# Designing a nanobody against CheW

The target is the chemotaxis protein CheW from Haloarculaceae.

Target sequence: MTAAVAGDALPEQVLEFTLGAERYCVGLDDVEEIVTADSVTPLPNTAPAVAGVMDLRGSTTTIIDPSVVLEVPDTHQYQQVVVFDGEDRLGWLVDSVERVSGFRDAAVDTVPDSPYLNGVISDDGQFTIWLDPAAVTSAVDAA

Starting nanobody, numbered sequentially along the chain: EVQLVESGGGVVQPGGSLRLSCVASRIDFDGVFMAWYRQTPGNQRDWLATIKYNGRTKYADSVKGRFTVSRDNAKNTVYLQMNSLRPEDTALYYCRDVIYNYWGQGTLVTVSS

The predicted pose of the binder on its target:
């Protein structure tokens, strides 16, 4: 086992959220807080995935629409922002945050040739798409 | 449904210490990130510190080195140990569940000579 797999291992806990008709998750350790998506200020002349900015904790946070990167069909029900823990102040617009879950016994299927997914979690007939937030965010910058 | 109750506030002289507690009920504490905020009249609530479910912490620069957040998961409780208190630390102190966005009612800390 190499040291490089720490970000690829299924976290003990994940934050589940929705985009369109599908359920997604990210590792809970990546999350700093959840806020309401009612004060995002759009910015002109930015990458398509940049929804705008918010003022959080006295600092400007860049708000990303991950559905653009993930090519999820248009959604119009963004209710919350998932704010990520990290040096850059970034948040994602999501339709809704559902729950914190532990999937320790769930089956995880890897998805070949998907740069944004760590895998798909199967639990009780429910599928949850496990995202790599750094990969998604890097795609915004490369656009 | 979720209730967060802060306690431990009071009056203390500059240089003194207080320990605040926040007891959470009706919540799955395993996934709870708890944060402490404070508010002075006419101002927004200022973030002070966060403790994640796994014990990792972050602090605002204004309190780093003086305040320590900790948690006791068996008691569904987070603590804020406040040392070297200054008059500008006078405020209403709140705990918050930063994932599910619940707030307590606050506990008053007054630092006066």
């Amino acid at each position: 086992m190499t040291a490089a797999v720490a970000g690829d291992a299924l976290p003990e806990q994940v934050l589940e959220f929705t985009l369109g008709a599908e359920r997604y998750c990210v590792g809970l350790d990546d999350v700093e807080e959840i806020v309401t998506a009612d004060s995002v200020t759009p910015l002109p002349n930015t990458a398509p995935a940049v929804a705008g900015v918010m003022d959080l904790r006295g600092s400007t946070t860049t708000i990303i629409d991950p559905s653009v990167v993930l090519e999820v069909p248009d959604t119009h029900q963004y209710q919350q922002v998932v704010v990520f823990d990290g040096e850059d102040r970034l948040g994602w617009l999501v339709d809704s945050v559902e729950r914190v879950s532990g999937f320790r016994d769930a089956a995880v299927d890897t998805v070949p040739d998907s740069p944004y997914l760590n895998g798909v979690i199967s639990d009780d007939g429910q599928f949850t798409i496990w995202l790599d937030p750094a990969a998604v965010t890097s795609a915004v910058d490369a656009a | 449904e979720v209730q967060l109750v802060e306690s431990g506030g009071g009056v203390v002289q500059p240089g003194g210490s207080l320990r605040l507690s926040c007891v959470a009920s009706r919540i799955d504490f395993d996934g709870v990130f708890m944060a402490w905020y404070r508010q002075t009249p006419g101002n927004q609530r200022d973030w002070l510190a966060t403790i994640k479910y796994n014990g990792r912490t972050k602090y605002a620069d204004s309190v780093k080195g003086r305040f320590t957040v900790s948690r006791d998961n068996a008691k569904n409780t987070v603590y804020l140990q406040m040392n070297s208190l200054r008059p500008e630390d006078t405020a209403l102190y709140y705990c918050r569940d930063v994932i599910y966005n619940y707030w307590g009612q606050g506990t008053l800390v007054t630092v006066s000579s």

All structures and outcomes here are computed predictions, and none rests on a binding measurement.

## CDR1 and its neighbouring loops

Problem: If we introduce Phe33Leu + Lys52Trp + Arg56Asn into the nanobody, should we expect it to improve?

Solution: No, expect a large decline, with no reliable binding mode. In the parent (the best design so far, here the starting one), Phe33 in CDR1 rests against CheW Leu28, Val31 and Glu32. In CDR2, Lys52 hydrogen-bonds to the backbone of CheW Asp29 and Val31 and forms a salt bridge with Asp85, while Arg56 only grazes Asp29. Removing positive charge from this acidic patch may hurt, but the substitutions cannot be separated.

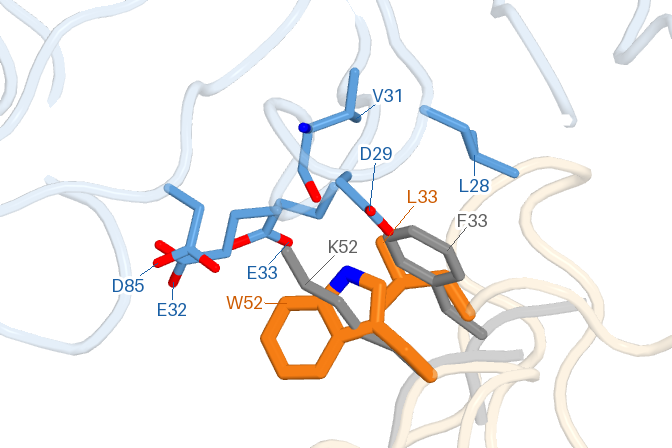
Lys52Trp and Phe33Leu laid onto the parent's pose near CheW Leu28, Asp29, Glu32 and Asp85, with old side chains gray, new ones orange and target residues blue. These views use one predicted model apiece and draw its polar contacts as dashes; a bond that most other predictions lack is treated as absent in the text.

Problem: How is the Asp30Pro + Phe33Leu + Arg56Lys variant predicted to bind compared with the parent?

Solution: Much more weakly, with no convincing pose. Binder Asp30 and Arg56 only brush CheW Gln13 and Asp29, respectively. Losing the Phe33 ring is a plausible cause, though proline could also distort CDR1.

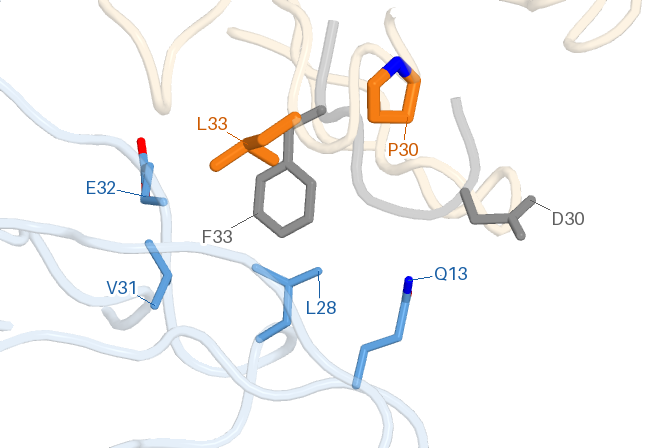
Phe33Leu and Asp30Pro near CheW Gln13, Leu28, Val31 and Glu32.

Problem: Is the predicted effect of Gly31Val + Val98Ala on affinity enhancing, neutral or detrimental?

Solution: Strongly enhancing, and this variant becomes the parent. In CDR1, valine fits against CheW Gln13 and Val100, which glycine hardly reached. In CDR3, Ala98 gives up packing against CheW Glu33 but retains the backbone hydrogen bond with Ile34. Binder Lys58 also settles against CheW Glu32. The added nonpolar contact at 31 may explain the gain, but neither substitution is tested alone.

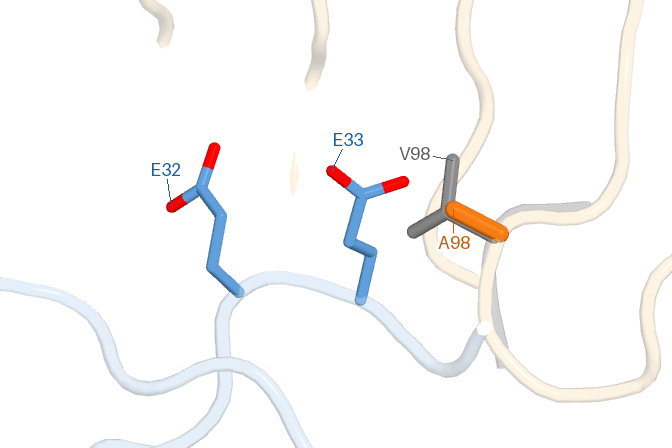
Val98Ala beside CheW Glu32 and Glu33.

Problem: If Val31Asn + Tyr53Trp + Ala98Val were the only differences from the parent, would predicted binding remain the same?

Solution: No, it would fall sharply, and the model finds no dependable pose. Polar asparagine replaces the valine touching CheW Gln13 and Val100, and position 98 reverts. In CDR2, tryptophan replaces a tyrosine that lies against CheW Leu28 and hydrogen-bonds to Asp29. Undoing both earlier substitutions may account for the loss.

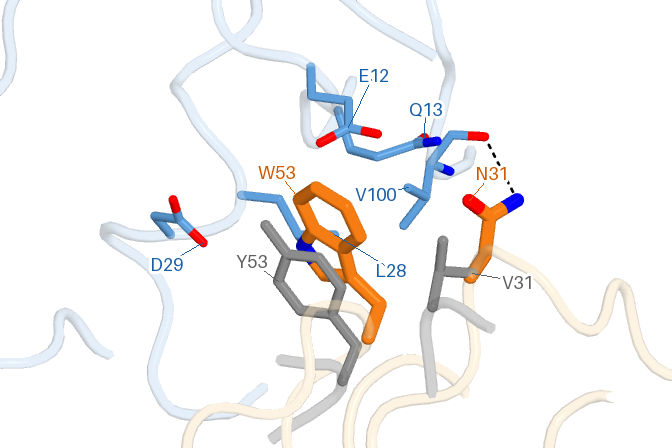
Tyr53Trp and Val31Asn near CheW Glu12, Gln13, Leu28, Asp29 and Val100.

Problem: Should we expect Phe33Leu + Thr50Trp to improve the binder?

Solution: No, expect a steep decline and no credible complex. Thr50 in CDR2 hydrogen-bonds to CheW Arg57, and tryptophan may be too bulky there. Leu33 again removes the ring beside CheW Leu28, Val31 and Glu32, making it a recurring suspect, though never an isolated one.

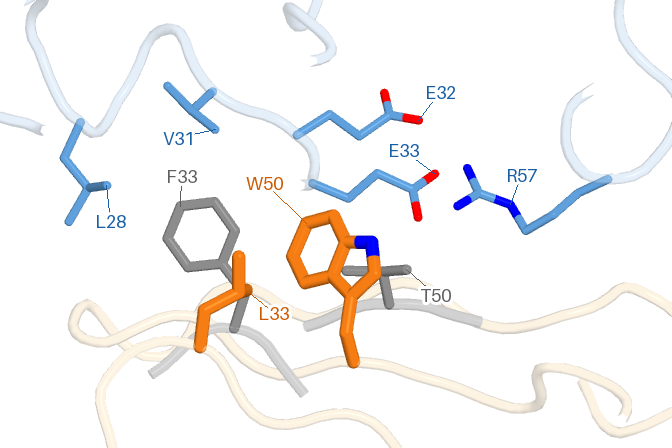
Phe33Leu and Thr50Trp near CheW Leu28, Val31, Glu32, Glu33 and Arg57.

## Polar contacts of CDR2 and CDR3

Problem: How does the modelled binding of Lys52Asn compare with the parent's?

Solution: It is far weaker, and no pose is trustworthy. Asparagine can donate hydrogen bonds, but it is short and uncharged. The site probably needs lysine's reach and charge to engage both CheW Asp85 and the backbone of Asp29 and Val31.

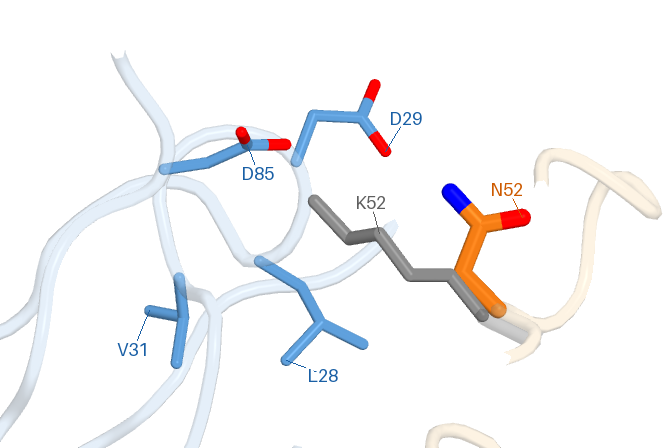
Lys52Asn laid onto the parent's pose near CheW Asp29, Val31 and Asp85.

Problem: Would you classify the predicted effect of Arg96Gly as enhancing, neutral or detrimental?

Solution: Severely detrimental, leaving the binding mode uncertain. Arg96 in CDR3 forms a salt bridge with CheW Glu33 and hydrogen-bonds to the backbone of Ile34. Glycine has no side chain to do either, and may also loosen the loop.

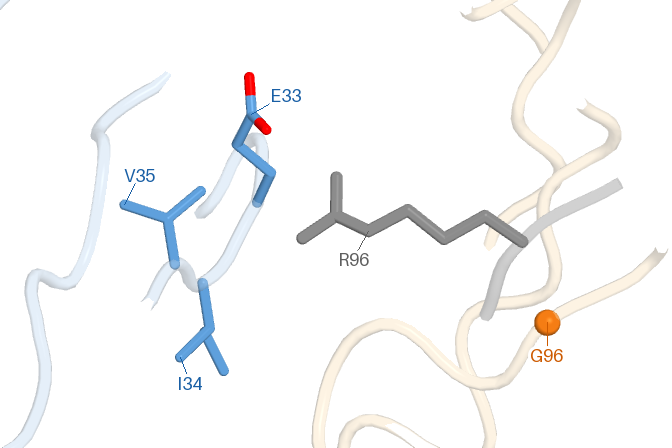
Arg96Gly beside CheW Glu33, Ile34 and Val35.

Problem: Would predicted binding stay the same with Phe33Tyr + Lys52Gly + Tyr100Phe?

Solution: No, it would drop greatly, with no reliable pose. Position 33 gains a hydroxyl, while binder position 100 in CDR3 loses the one that presumably bonds to the backbone of CheW Val100. Since replacing Lys52 alone is already so costly, its removal could explain this result, so we learn little about the rings.

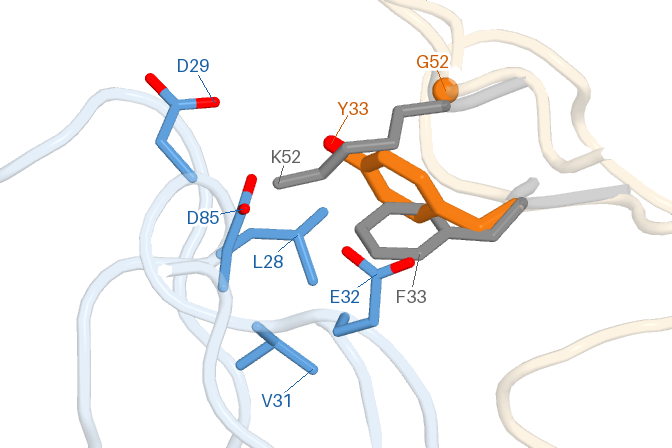
Phe33Tyr and Lys52Gly laid onto the parent's pose near CheW Leu28, Asp29, Val31, Glu32 and Asp85.

## Around CheW Leu28, Ile34 and Val100

Problem: If we introduce Val31Gln + Ile99Val, should we expect an improvement?

Solution: No, expect a large decline. Gln31 still touches CheW Val100 but loses Gln13. In CDR3, Ile99 sits against CheW Ile34, whereas the shorter valine only skims Leu15, Ile34 and Val100. Binder Lys58 also loses its packing against CheW Glu32. A looser fit at either substituted position could be responsible.

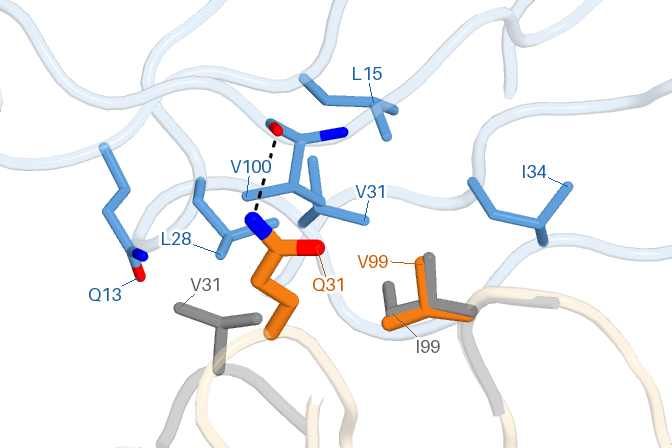
Val31Gln and Ile99Val among CheW Gln13, Leu15, Leu28, Ile34 and Val100.

Problem: How is the Phe33His variant predicted to bind relative to the parent?

Solution: More tightly, and it becomes the parent. Histidine keeps a flat ring against CheW Leu28 and Glu32 and adds hydrogen bonds to the backbone of Leu28 and Val31, which phenylalanine cannot make. A compact polar ring seems to suit this spot.

Nearby contacts shift too. Binder Lys52 gains a salt bridge with CheW Asp29 but loses its bond to CheW Val31, and Ile99 reaches CheW Leu28. Binder Tyr53 loses its hydrogen bond to CheW Asp29, and Lys58 its packing against Glu32.

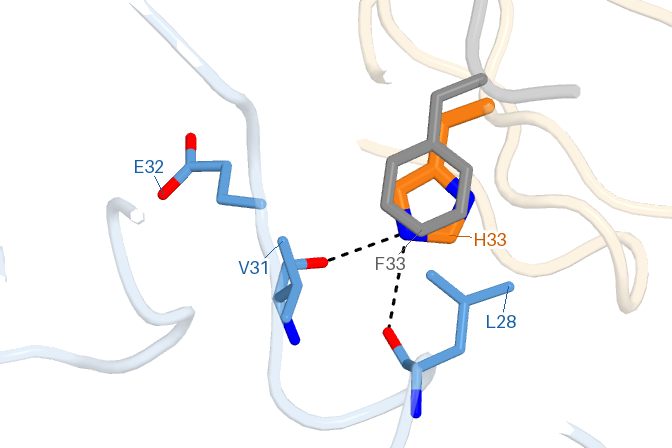
Phe33His beside CheW Leu28, Val31 and Glu32.

Problem: Is Ala98Leu predicted to be enhancing, neutral or detrimental?

Solution: Neutral, so the parent stays. In this background, both residues touch CheW Glu33 and make the backbone hydrogen bond with Ile34, which needs no particular side chain. Binder Tyr100 loses contact with CheW Arg99. The extra bulk appears to be tolerated without adding much.

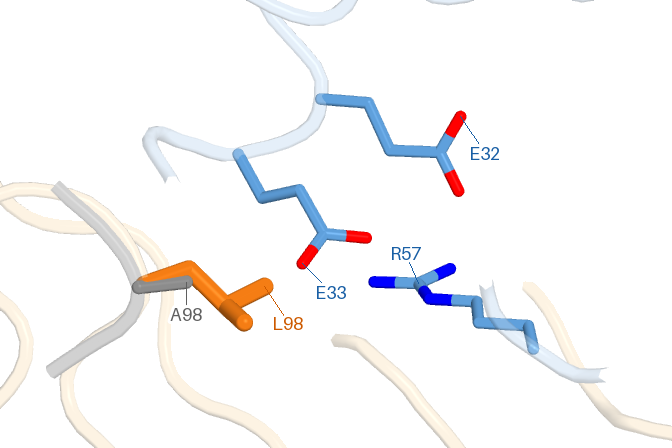
Ala98Leu near CheW Glu32, Glu33 and Arg57.

Problem: If Tyr53Trp were the only difference from the parent, would predicted binding remain the same?

Solution: Yes, about the same, and tyrosine is kept. Tyr53 lies against CheW Gln13, Leu28 and Asp29. Tryptophan retains Gln13 and Leu28, reaches Glu12 and hydrogen-bonds to Asp29, but binder Lys52 loses its salt bridge with CheW Asp29. These changes may cancel. This also suggests that Trp53 was not the main problem in the earlier triple variant.

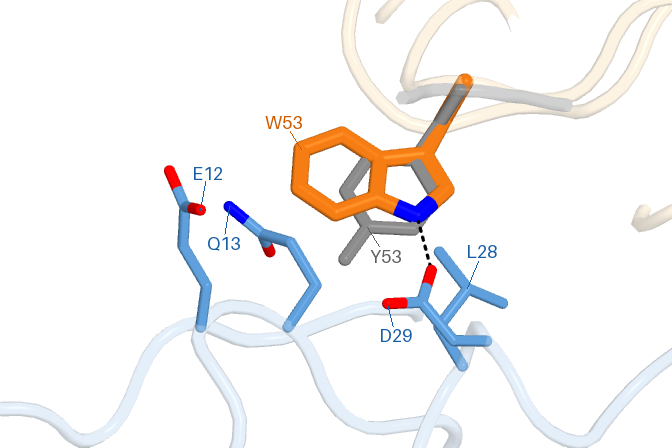
Tyr53Trp near CheW Glu12, Gln13, Leu28 and Asp29.

Problem: Should we expect Val32Ala + Ala98Leu + Tyr100Phe to improve the binder?

Solution: Yes, an improvement is expected, and all three are carried forward. Binder Phe100 keeps tyrosine's contact with CheW Arg99 and trades the backbone hydrogen bond to CheW Val100 for packing against it. Binder Ile99 gains contact with CheW Ile34, while position 98 keeps its interactions. Position 32 in CDR1 has no lasting target contact before or after. Since Leu98 alone is neutral, the gain may come from the more hydrophobic ring, an indirect effect of Ala32, or the combination.

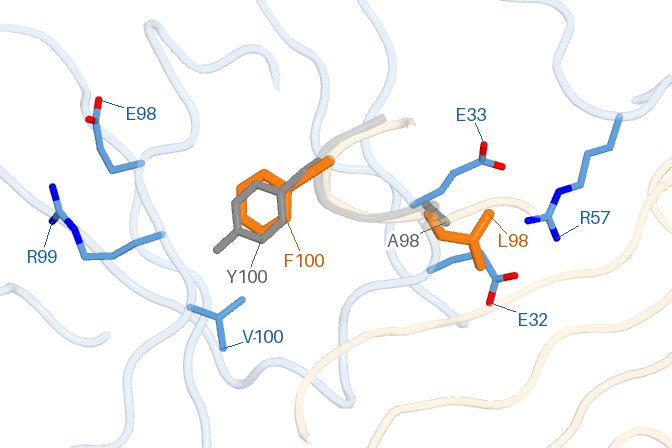
Ala98Leu and Tyr100Phe near CheW Glu32, Glu33, Arg99 and Val100.

## Where the CDR loops meet CheW residues 28 to 34

Problem: How does the modelled binding of Val31Asn + His33Tyr compare with the parent's?

Solution: It is weaker. Asn31 still touches CheW Gln13 and Val100, and Tyr33 keeps the backbone hydrogen bonds to CheW Leu28 and Val31 while adding contact with Glu32. However, binder Lys52 and Arg56 lose their salt bridges with CheW Asp29. That may outweigh Tyr53's regained hydrogen bond to Asp29 and the separation of binder Lys58 from the like-charged CheW Arg57. Either the larger ring or the polar residue at 31 could be the cause.

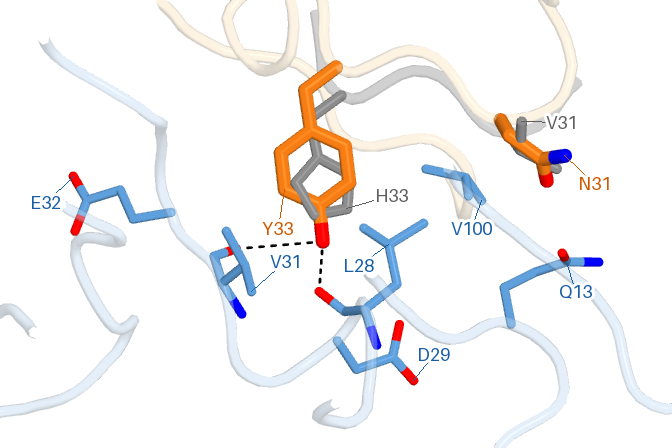
His33Tyr and Val31Asn near CheW Gln13, Leu28, Asp29, Val31, Glu32 and Val100.

Problem: Is the predicted effect of Ile99Ala enhancing, neutral or detrimental?

Solution: Strongly detrimental, with no convincing pose. Binder Ile99 nestles against CheW Leu28 and Ile34. Alanine probably leaves this hydrophobic site underfilled, consistent with the thin contacts of valine there.

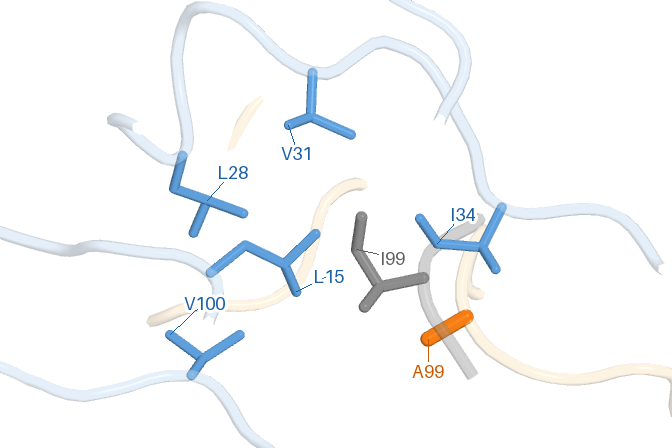
Ile99Ala laid onto the parent's pose among CheW Leu15, Leu28, Val31, Ile34 and Val100.

Problem: Would predicted binding remain the same with Lys52Tyr + Ile99Tyr?

Solution: No, it would decrease greatly, and the pose is unresolved. Tyr52 cannot replace lysine's salt bridges with CheW Asp29 and Asp85. Tyr99 may fit poorly against CheW Leu28 and Ile34, but losing the lysine could suffice.

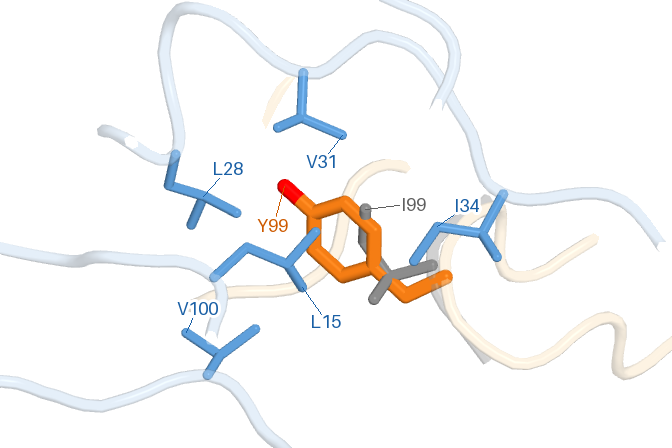
Ile99Tyr among CheW Leu15, Leu28, Val31, Ile34 and Val100.

Problem: If we introduce Val31Pro + His33Phe + Leu98Val, should we expect an improvement?

Solution: No, expect a large decline and no dependable complex. Phe33 cannot make histidine's hydrogen bonds to the backbone of CheW Leu28 and Val31. Proline may reshape CDR1 beside CheW Gln13 and Val100, and Val98 brings a branched side chain close to the backbone bond with CheW Ile34. Their shares are unknown.

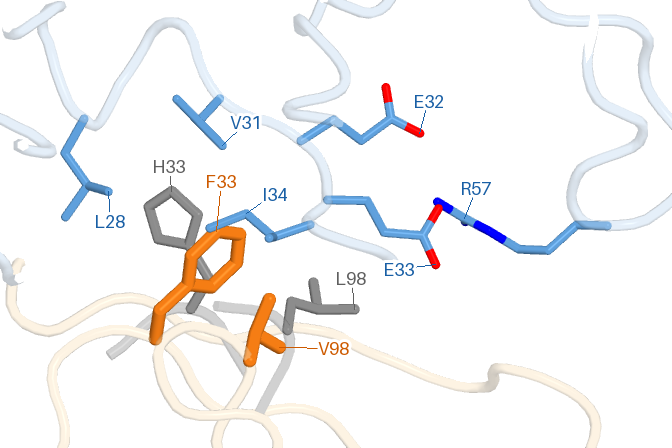
His33Phe and Leu98Val near CheW Leu28, Val31, Glu32, Glu33 and Ile34.

Problem: How is the Arg56Asn variant predicted to bind compared with the parent?

Solution: About as well, and the parent is retained. Arg56 lies against CheW Asp29 and forms a salt bridge with it, whereas asparagine makes no lasting contact. Binder Lys52 also loses its bridge to Asp29, while Tyr53 gains a hydrogen bond to it. These bridges therefore seem dispensable, which weakens them as an explanation for the Val31Asn + His33Tyr decline.

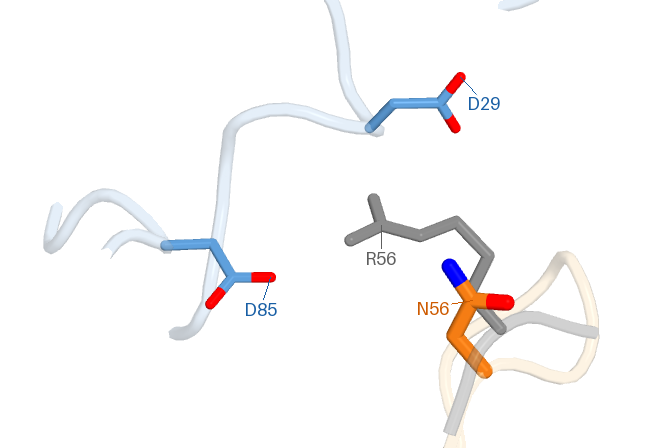
Arg56Asn near CheW Asp29 and Asp85.

## What CheW wants from a binder

The best design carries Gly31Val + Val32Ala + Phe33His + Val98Leu + Tyr100Phe. It is predicted to bind far better than the starting nanobody, with a confidently modelled interface.

Final sequence: EVQLVESGGGVVQPGGSLRLSCVASRIDFDVAHMAWYRQTPGNQRDWLATIKYNGRTKYADSVKGRFTVSRDNAKNTVYLQMNSLRPEDTALYYCRDLIFNYWGQGTLVTVSS

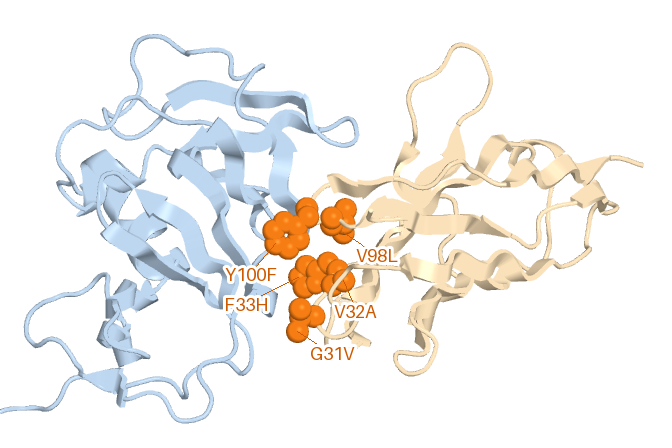
The final complex, with CheW pale blue, the nanobody pale orange and side chains that differ from the start as orange spheres.

The predictions favor long, positive side chains at binder positions 52 and 96: lysine facing CheW Asp85 and the Asp29 backbone, and arginine facing Glu33 and the Ile34 backbone. They also favor isoleucine at 99, against CheW Leu28 and Ile34, and histidine at 33, whose ring both packs and hydrogen-bonds to the target backbone.

Valine at binder position 31 and phenylalanine at 100, both against CheW Val100, are favored only as parts of combinations, as is alanine at 32. There is more freedom at 53 (tyrosine or tryptophan), 56 (arginine or asparagine) and 98 (alanine or leucine, with the backbone bond to CheW Ile34 intact).

The predictions argue most clearly against replacing Lys52 or Arg96, or shrinking Ile99. Leucine or tyrosine at 33, polar residues at 31 and proline in CDR1 also warrant caution, although each appears only alongside other substitutions.